# A nanobody against a Rap1a immunity protein domain

A tryptophan sits in a loop of the target, beside a helical surface where lysines and acidic residues mingle with hydrophobic side chains. The target is a Rap1a immunity protein domain-containing protein from an unclassified Acinetobacter, and the sequence used may represent just one domain.

Target sequence: MKIKLLFSSSFLLAIYSTIAFASDVEDIKPILSNNIHQRTLDERCDGHASYVMKLLKNRYNGESIAEQIELADEWSDPVYRDEIKRILSGFIYTLPIEHLESEIKYQALHTYIAAYRNCITRYS

Starting nanobody sequence: QVQLVESGGGLVQAGGSLRLSCAASGFINFIIEMAWYRQAPGKEREWVAAIQKPGGRIKYADSVKGRFTISRDNAKNTVYLQMNSLKPEDTAVYYCYVEDWDDYWGQGTQVTVSA

Predicted complex (target, then binder):
């Protein structure tokens, strides 16, 4: 089955492009954690990607975008608050809703990988 | 397959201390949260403490703040609960909880605090 990319925003295209080149979290992490600076970056980006995956899980648990935007205001860093709000509106809530557990878990894995690689690229 | 192995429960006198451990295995770096819950006889299971992987945030239930400390060994995927100044009201079965995409529960360990 061919994956069609819906080009509704530049953010979605960038996220999906990152996913297309990632194979597995385990394949990525060992390559990127080869020094002290890189290990600290890996830890921060793992935490960020885990949070982005939690946002997707919350959507599947029935939380609205408005509810999650309100929760994002609990972050004290205003730059991070804005980043999370952009991820919610431009990525998480634009993803197709999958119905099979295997497809949902595949989407979650690729969400994590995309967020992790974006974080690494942005702050390395 | 995910496995949670709990240890450290037992009988202790009021004012004493116990340290609970929960080793998690079979995960592929998706652990969102590790936590402890407890269930006293005749009561609903209640949340006690959690470590959320995003930002390393630690949260405690009000009833245990200042007495209990949750910690994690990232290399071993192990979470600990140090319980100090124990009270008879802390008597419960303590459950390890791990949130991956799915929710995983340990089988529980009994903590009994005698007067």
């Amino acid at each position: 089955m061919k994956i069609k990319l819906l080009f509704s925003s530049s953010f979605l295209l960038a996220i999906y492009s990152t996913i297309a080149f990632a194979s597995d979290v385990e394949d990525i992490k060992p390559i990127l954690s080869n020094n002290i600076h890189q290990r600290t970056l890996d830890e921060r980006c793992d935490g960020h990607a885990s949070y982005v995956m939690k946002l997707l899980k919350n959507r599947y648990n029935g939380e609205s975008i408005a509810e999650q935007i309100e929760l994002a205001d609990e972050w004290s860093d205003p730059v991070y608050r804005d980043e999370i709000k952009r991820i919610l509106s431009g990525f998480i809530y634009t993803l197709p809703i999958e119905h099979l557990e295997s497809e949902i878990k595949y989407q979650a894995l690729h969400t994590y990988i995309a967020a992790y690689r974006n974080c690494i690229t942005r702050y390395s | 397959q995910v496995q949670l192995v709990e240890s450290g429960g037992g009988l202790v006198q009021a004012g004493g201390s116990l340290r609970l451990s929960c080793a998690a295995s079979g995960f592929i770096n998706f652990i969102i949260e590790m936590a402890w819950y407890r269930q006293a006889p005749g009561k609903e299971r209640e949340w006690v403490a959690a470590i959320q992987k995003p930002g390393g945030r630690i949260k405690y239930a009000d009833s245990v703040k200042g007495r209990f400390t949750i910690s994690r060994d990232n290399a071993k995927n192990t979470v600990y609960l140090q319980m100090n100044s124990l009270k008879p009201e802390d008597t419960a079965v303590y459950y390890c909880y791990v949130e991956d995409w799915d929710d995983y529960w340990g089988q529980g360990t009994q903590v009994t605090v005698s007067a």

Every structure here, and every gain, loss or tie, was a computational estimate rather than a measurement. Residues are numbered sequentially along each chain, without an antibody numbering scheme. Each trial was made on the running best, initially the starting nanobody, which could not be placed on the target with confidence.

## Trial 1: E99W

The predicted verdict on E99W was an impaired binder. The substitution replaced a negatively charged glutamate in the binder's CDR3 loop with a large aromatic side chain. Neither version had a reliable pose, so contacts could not explain the decline. The starting design remained the running best.

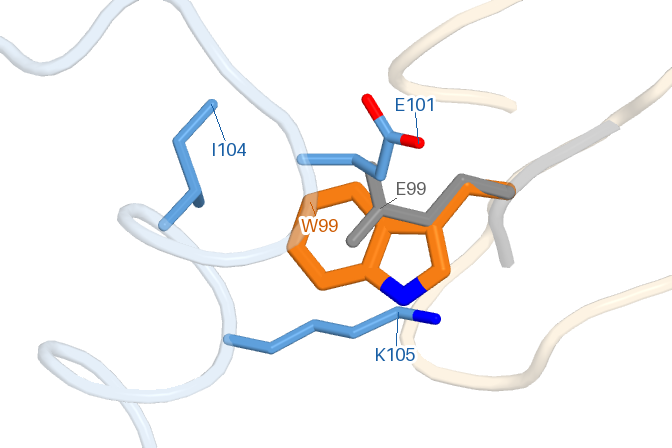
E99W near target E101, I104 and K105, with the old binder laid onto the new pose, the old side chain in gray, the new one in orange and target residues in blue. In every panel, a dashed line is a polar contact in that particular model; the text goes by what most predictions agree on, which may be fewer bonds.

## Trial 2: W101I

Compared with the running best, W101I was predicted to reduce affinity. Isoleucine kept this CDR3 position hydrophobic but gave up the broad, flat indole ring. The placement was again uncertain before and after, leaving no specific interaction to blame, and the tryptophan stayed.

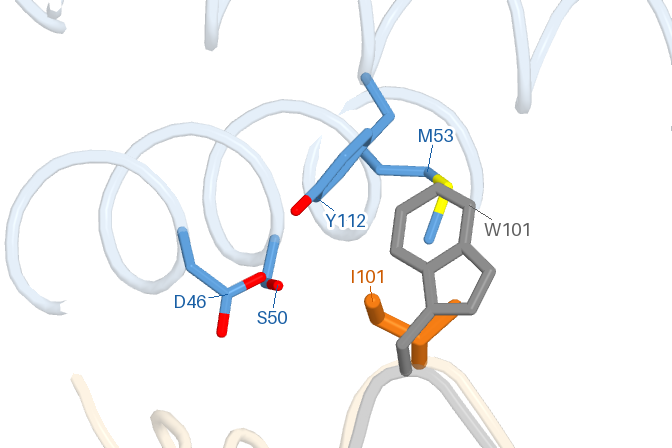
W101I with target D46, S50, M53 and Y112, the old binder laid onto the new pose.

## Trial 3: D100T

In the model, D100T made the binder superior to the running best. With a small, neutral threonine replacing this CDR3 aspartate, the nanobody settled into a credible pose, and T100 formed a backbone hydrogen bond with target K57.

The rest of the loop could now be read. Binder E99 made salt bridges with target K54 and K57, binder D103 also paired with K57, and binder W101 lay against target M53, L56, K57, Y60, I104, K105 and A108. Since T100's own bond involved backbone, the benefit may have come from shedding a charge or favoring a suitable loop shape. D100T was carried forward.

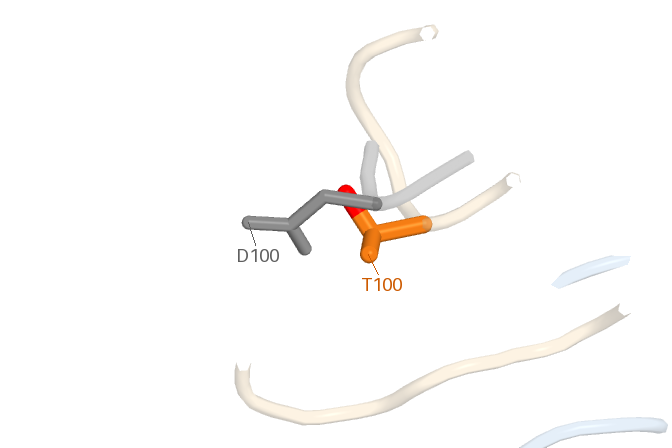
D100T, with no target residue close enough to be drawn.

## Trial 4: E99D/W101P/D103L

The E99D/W101P/D103L variant was predicted to bind far less strongly than the running best. It could no longer be positioned reliably, and each substitution had altered a CDR3 contact. Aspartate shortened the acid that had reached target K54 and K57. Proline removed the ring spread across the patch around target M53 and I104, while also constraining the backbone. Leucine could not replace the salt bridge from binder D103 to target K57. Any of these could have mattered, and none was kept.

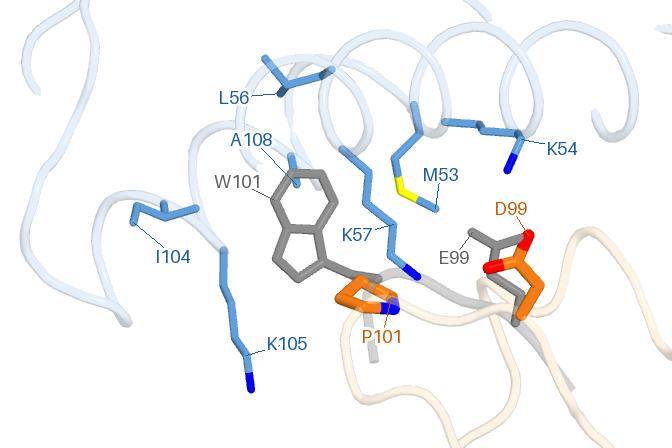
W101P and E99D with target M53, K54, L56, K57, I104, K105 and A108, the variant laid onto the earlier design's pose.

## Trial 5: E99N

For E99N, the computed binding verdict was strongly unfavorable. Binder E99 had bridged target K54 and K57, and with asparagine there the complex lost its well-defined pose. Asparagine is polar, but it is neutral and shorter than glutamate. Together with the earlier substitutions at this position, this suggested that the lysines called for a negative charge with enough reach. E99 was retained.

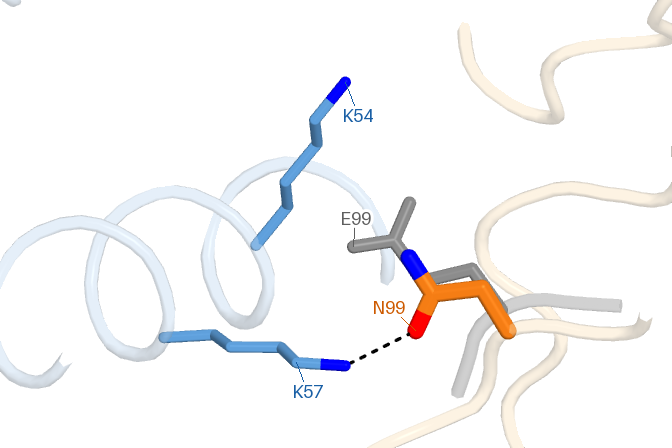
E99N with target K54 and K57.

## Trial 6: Y97F

The Y97F change was predicted to be roughly neutral for binding. Binder Y97, at the base of CDR3, had only grazed target K57. Phenylalanine, which lacks the hydroxyl, made no consistent target contact, and the pose shifted. The hydroxyl seemed to contribute little, and the running best was unchanged.

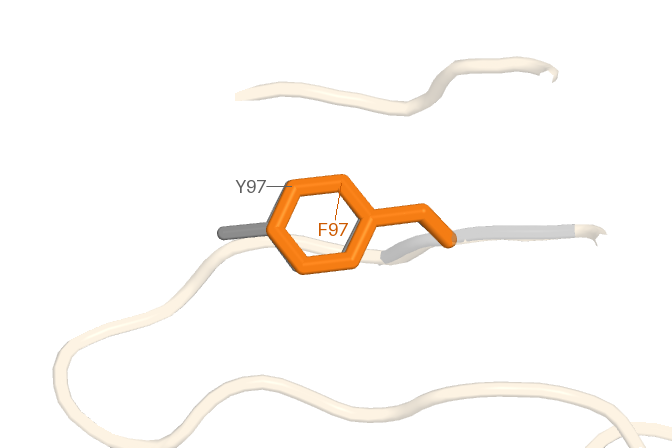
Y97F, the old binder laid onto the new pose, with no target residue near enough to appear.

## Trial 7: I32L

I32L yielded a poorer binder in the prediction. In CDR1, I32 had rested against target M53 and K54. Leucine kept those partners and added target S50, while the pose moved and binder F30 gained contact with target V25.

These added contacts did not explain the decline. Isoleucine branches closer to the backbone than leucine, which may have suited the local shape, but that is conjecture. I32 stayed.

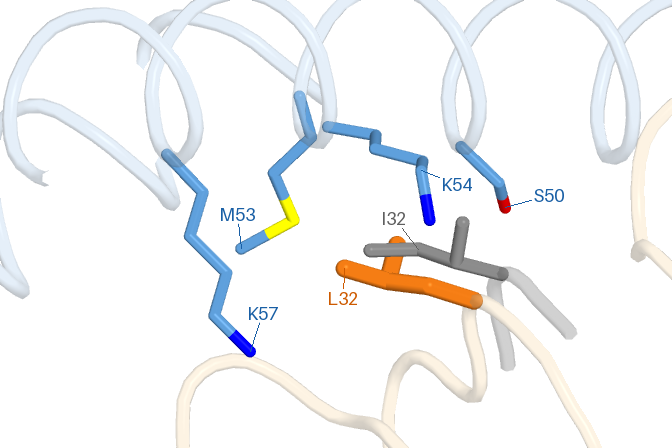
I32L with target S50, M53, K54 and K57.

## Trial 8: F30G

Relative to the running best, F30G was predicted to enhance affinity. The binder's CDR1 phenylalanine had packed against target M53, L109 and Y112. Glycine gave up that packing and made a backbone hydrogen bond to target D46. As the pose shifted, binder I28 came against target E26, and binder N29 against target D46.

A large side chain can make plausible contacts while holding its neighbors away from better ones. Removing the ring may have let CDR1 settle more comfortably. F30G joined D100T in the running best.

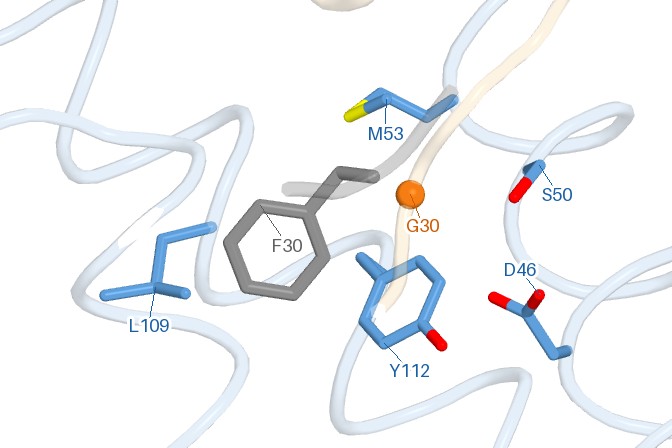
F30G with target D46, S50, M53, L109 and Y112.

## Trial 9: I28L/N29F/D102L

I28L/N29F/D102L left the binder far inferior to the running best in modelled binding. Binder I28 had packed on target E26 and K29, whereas L28 found no lasting partner. Binder N29 had touched target V25, K29, D46 and Y112, hydrogen bonding to the last; F29 instead lay against target L109 and Y112.

In CDR3, D102 had formed a salt bridge with target K105, though close to the like-charged target E101. Leucine removed both attraction and repulsion, and only brushed K105. The pose shifted, and binder G30 lost its bond to target D46, binder I32 its packing on target S50, and binder E99 its packing on target K54. The damage could not be assigned to one substitution, and the set was dropped.

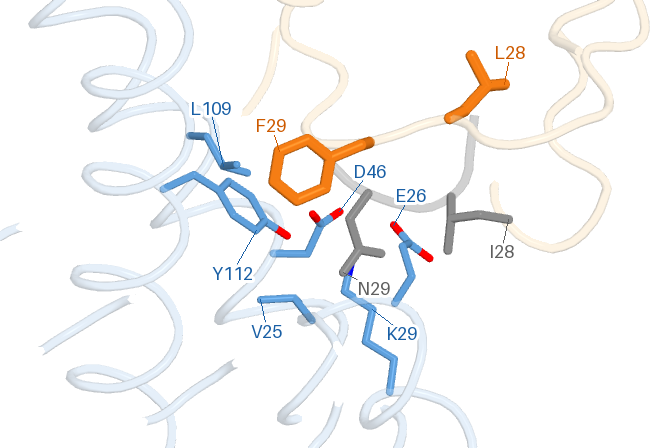
N29F and I28L with target V25, E26, K29, D46, L109 and Y112.

## Trial 10: P54R

The P54R variant was expected to bind much more weakly than the running best. Binder P54, in CDR2, had nestled against target G47, Y51 and the loop tryptophan, W75. With arginine, no dependable pose emerged. A glycine on a helix leaves a shallow hollow that a compact side chain can fill, and a long, charged one was probably hard to accommodate there. P54R was not kept.

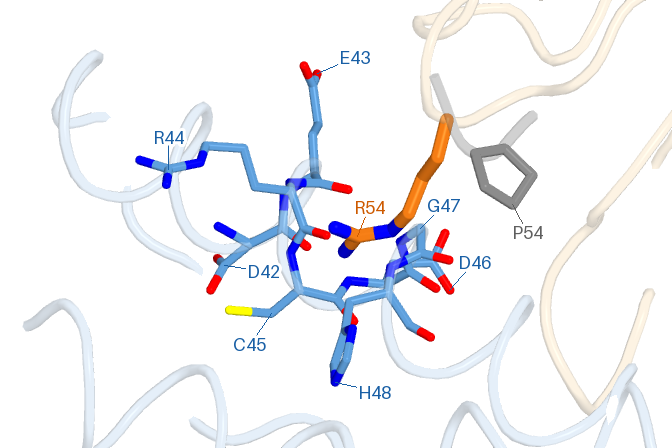
P54R with target D42 through H48, the variant laid onto the earlier design's pose.

## Trial 11: N29Y/K53T/P54A

Looking at N29Y/K53T/P54A, the predicted binding verdict was strongly favorable. Binder residue 29 left its contacts with target V25, K29, D46 and Y112 and, as tyrosine, packed on target M53, A108 and L109, a hydrophobic surface suited to a ring. In CDR2, binder K53 had formed a salt bridge with target D46, while the shorter T53 packed against target D46 and G47. Binder A54 kept proline's partners, target G47, Y51 and W75.

The pose shifted, costing binder I28 its contact with target E26 and binder G30 its bond to target D46. Closer packing may have outweighed the lost polar interactions, but no substitution could be credited individually. All three entered the running best.

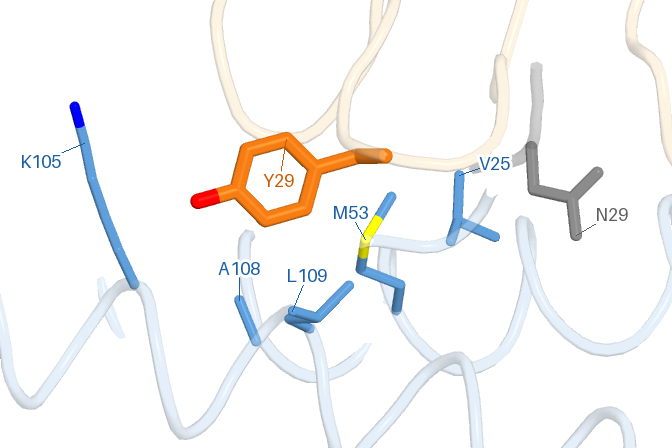
N29Y with target V25, M53, K105, A108 and L109, the old binder laid onto the new pose.

## Trial 12: F27D/A54D/D103N

F27D/A54D/D103N was computed to be destabilizing for binding. In CDR1, binder F27 had lightly touched target V25 and E26, and D27 was similarly marginal beside target K29. Binder D54 only skimmed target G47 and W75, where alanine had packed against both and against Y51. Binder N103 kept a hydrogen bond to target K57 in place of the salt bridge. Binder Y29 also lost target A108, and binder T53 lost target D46.

As with arginine, a charge at binder position 54 may have fitted poorly against the aromatic residues, although the weakened pairing with target K57 was another candidate. The running best stood.

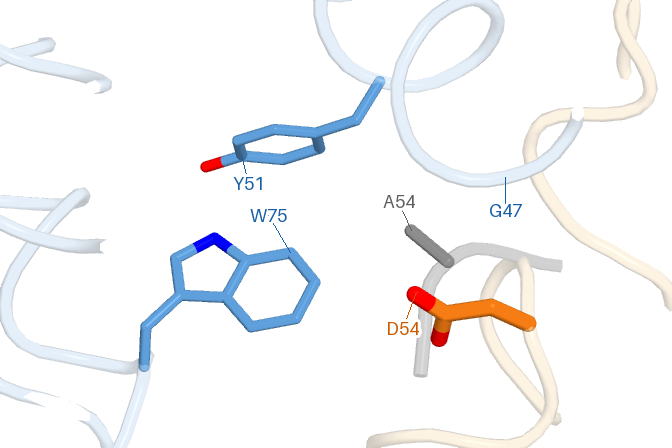
A54D with target G47, Y51 and W75.

## Trial 13: G30P

G30P gave an approximately equivalent binder by prediction. In the current pose, binder G30 made only glancing contact with target V25, D46, M53 and Y112. Proline packed on M53 and Y112, but binder Y29 lost target A108 and binder W101 lost its backbone hydrogen bond to target K57.

Proline is far more rigid than glycine, so the tie suggested that compactness mattered more than flexibility in the earlier gain over phenylalanine. G30 remained.

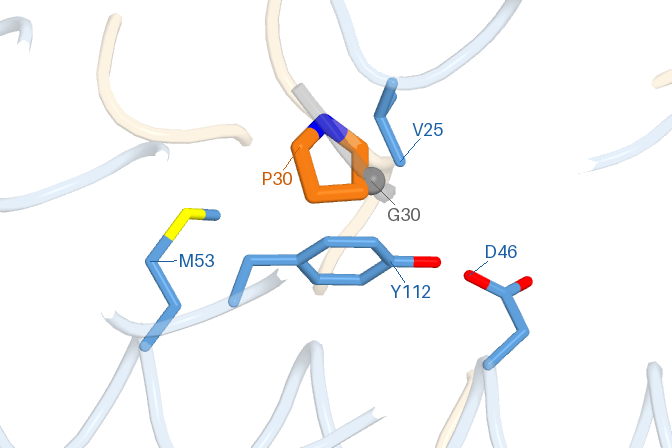
G30P with target V25, D46, M53 and Y112.

## Trial 14: F27V

Against the running best, F27V was predicted to roughly preserve affinity. The faint contacts of binder F27 with target V25 and E26 disappeared with valine, and binder Y29 slipped off target A108. The ring at position 27 appeared to be peripheral. With no gain, the substitution was not adopted.

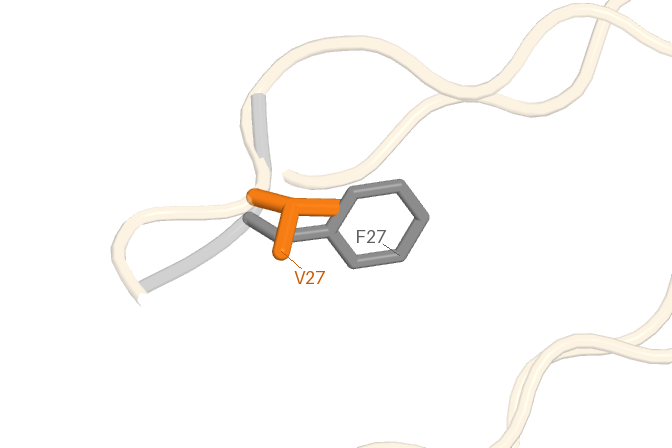
F27V, with no target residue within drawing range.

## Trial 15: Y29L/R57T/E99R

In predicted binding, Y29L/R57T/E99R made the binder much inferior to the running best. Binder L29 lay against target L109 and Y112, giving up the tyrosine's contacts with M53 and A108. In CDR2, binder R57 had packed on target W75, but threonine had no regular partner. Binder R99 put a positive charge beside target K54 and K57, where glutamate had made salt bridges. The pose moved, and binder T53 lost target G47.

Charge repulsion was a likely contributor, consistent with E99N, though the other losses could also have counted. None of these substitutions was kept.

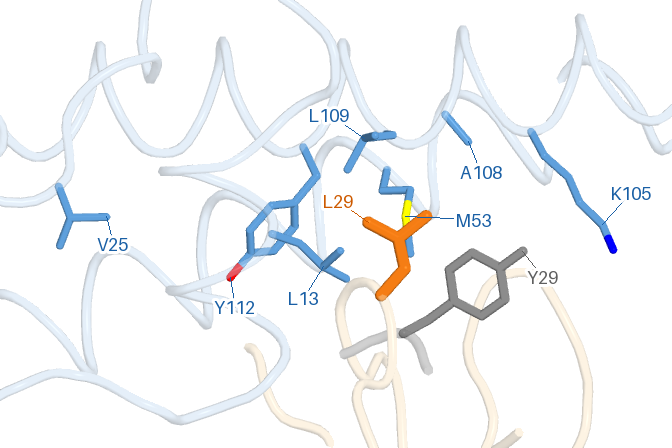
Y29L with target L13, V25, M53, K105, A108, L109 and Y112.

## Trial 16: I28L/T100F/D102S

The I28L/T100F/D102S variant was modelled as binding far less strongly than the running best. Its placement became uncertain. Previously, binder I28 had packed on target D24 and shared a backbone-to-backbone hydrogen bond with target V25, binder T100 had made its backbone bond to target K57, and binder D102 had paired with target K105.

Serine removed that charge pairing, phenylalanine added bulk in mid-loop, and leucine changed the branching at position 28. As in trial 9, positions 28 and 102 changed together, so their effects stayed entangled. The variant was set aside.

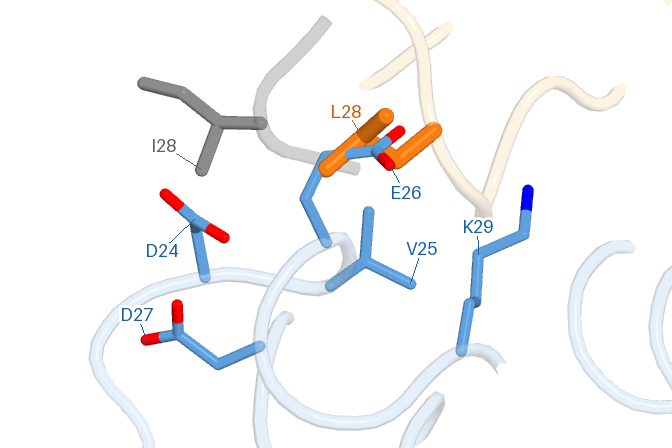
I28L with target D24, V25, E26, D27 and K29, the variant laid onto the earlier design's pose.

## Trial 17: I31Y

For I31Y, the predicted binding verdict was unfavorable. Binder I31, in CDR1, had scarcely reached target S50, and tyrosine made a backbone hydrogen bond with it. Binder F27 gained packing on target V25, binder Y29 on target Y112, and the binder's framework R72 formed a salt bridge with target D46. Meanwhile, binder Y29 lost target A108 and binder T53 lost target D46.

The larger ring may have disturbed its neighbors' fit, but the contacts gave no clear explanation. I31 was retained.

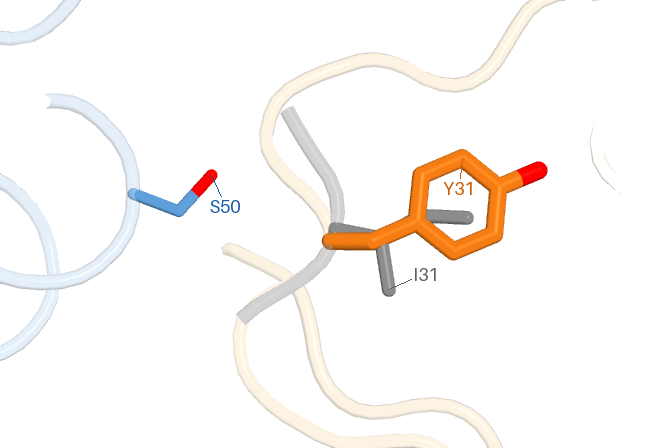
I31Y with target S50.

## The resulting design

The overall best was the design from trial 11, carrying N29Y/F30G/K53T/P54A/D100T. It was predicted to bind far better than the starting nanobody, and its interface was modelled with confidence.

Final nanobody sequence: QVQLVESGGGLVQAGGSLRLSCAASGFIYGIIEMAWYRQAPGKEREWVAAIQTAGGRIKYADSVKGRFTISRDNAKNTVYLQMNSLKPEDTAVYYCYVETWDDYWGQGTQVTVSA

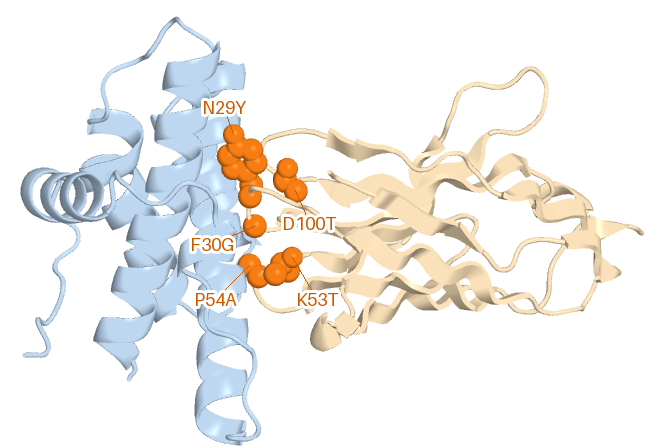
The whole final complex, with the target in pale blue, the binder in pale orange and the side chains that differ from the start as orange spheres.

## What this target wants from a binder

The predictions favored an acidic CDR3 facing the target's lysines. Binder E99, paired with target K54 and K57, had the clearest support, while binder D103 met target K57 and binder D102 met target K105. Among these acids, a small, neutral T100 was preferred to aspartate, and W101 supplied a broad aromatic face to target M53, L56, K57, Y60, I104 and A108.

In CDR1, the favored design placed Y29 on target M53, A108 and L109, with a compact glycine or proline at position 30. Binder I32 covered target S50, M53 and K54, and binder I28 lay along target D24 and V25. In CDR2, small T53 and A54 fitted around target G47, with A54 also meeting target Y51 and W75, and binder R57 resting on W75. The support for Y29, T53 and A54 was joint, and binder I28, R57, D102 and D103 were never changed alone.

The predictions argued against losing the glutamate at binder position 99 or the tryptophan at 101, against long or charged side chains at 54, and against phenylalanine at 30, tyrosine at 31 or leucine at 32. Binder positions 27 and 97 tolerated the hydrophobic replacements tried. Extra contacts alone were a poor guide to predicted affinity, which seemed to depend more on matching charges and on side chains sized to let the loops sit together.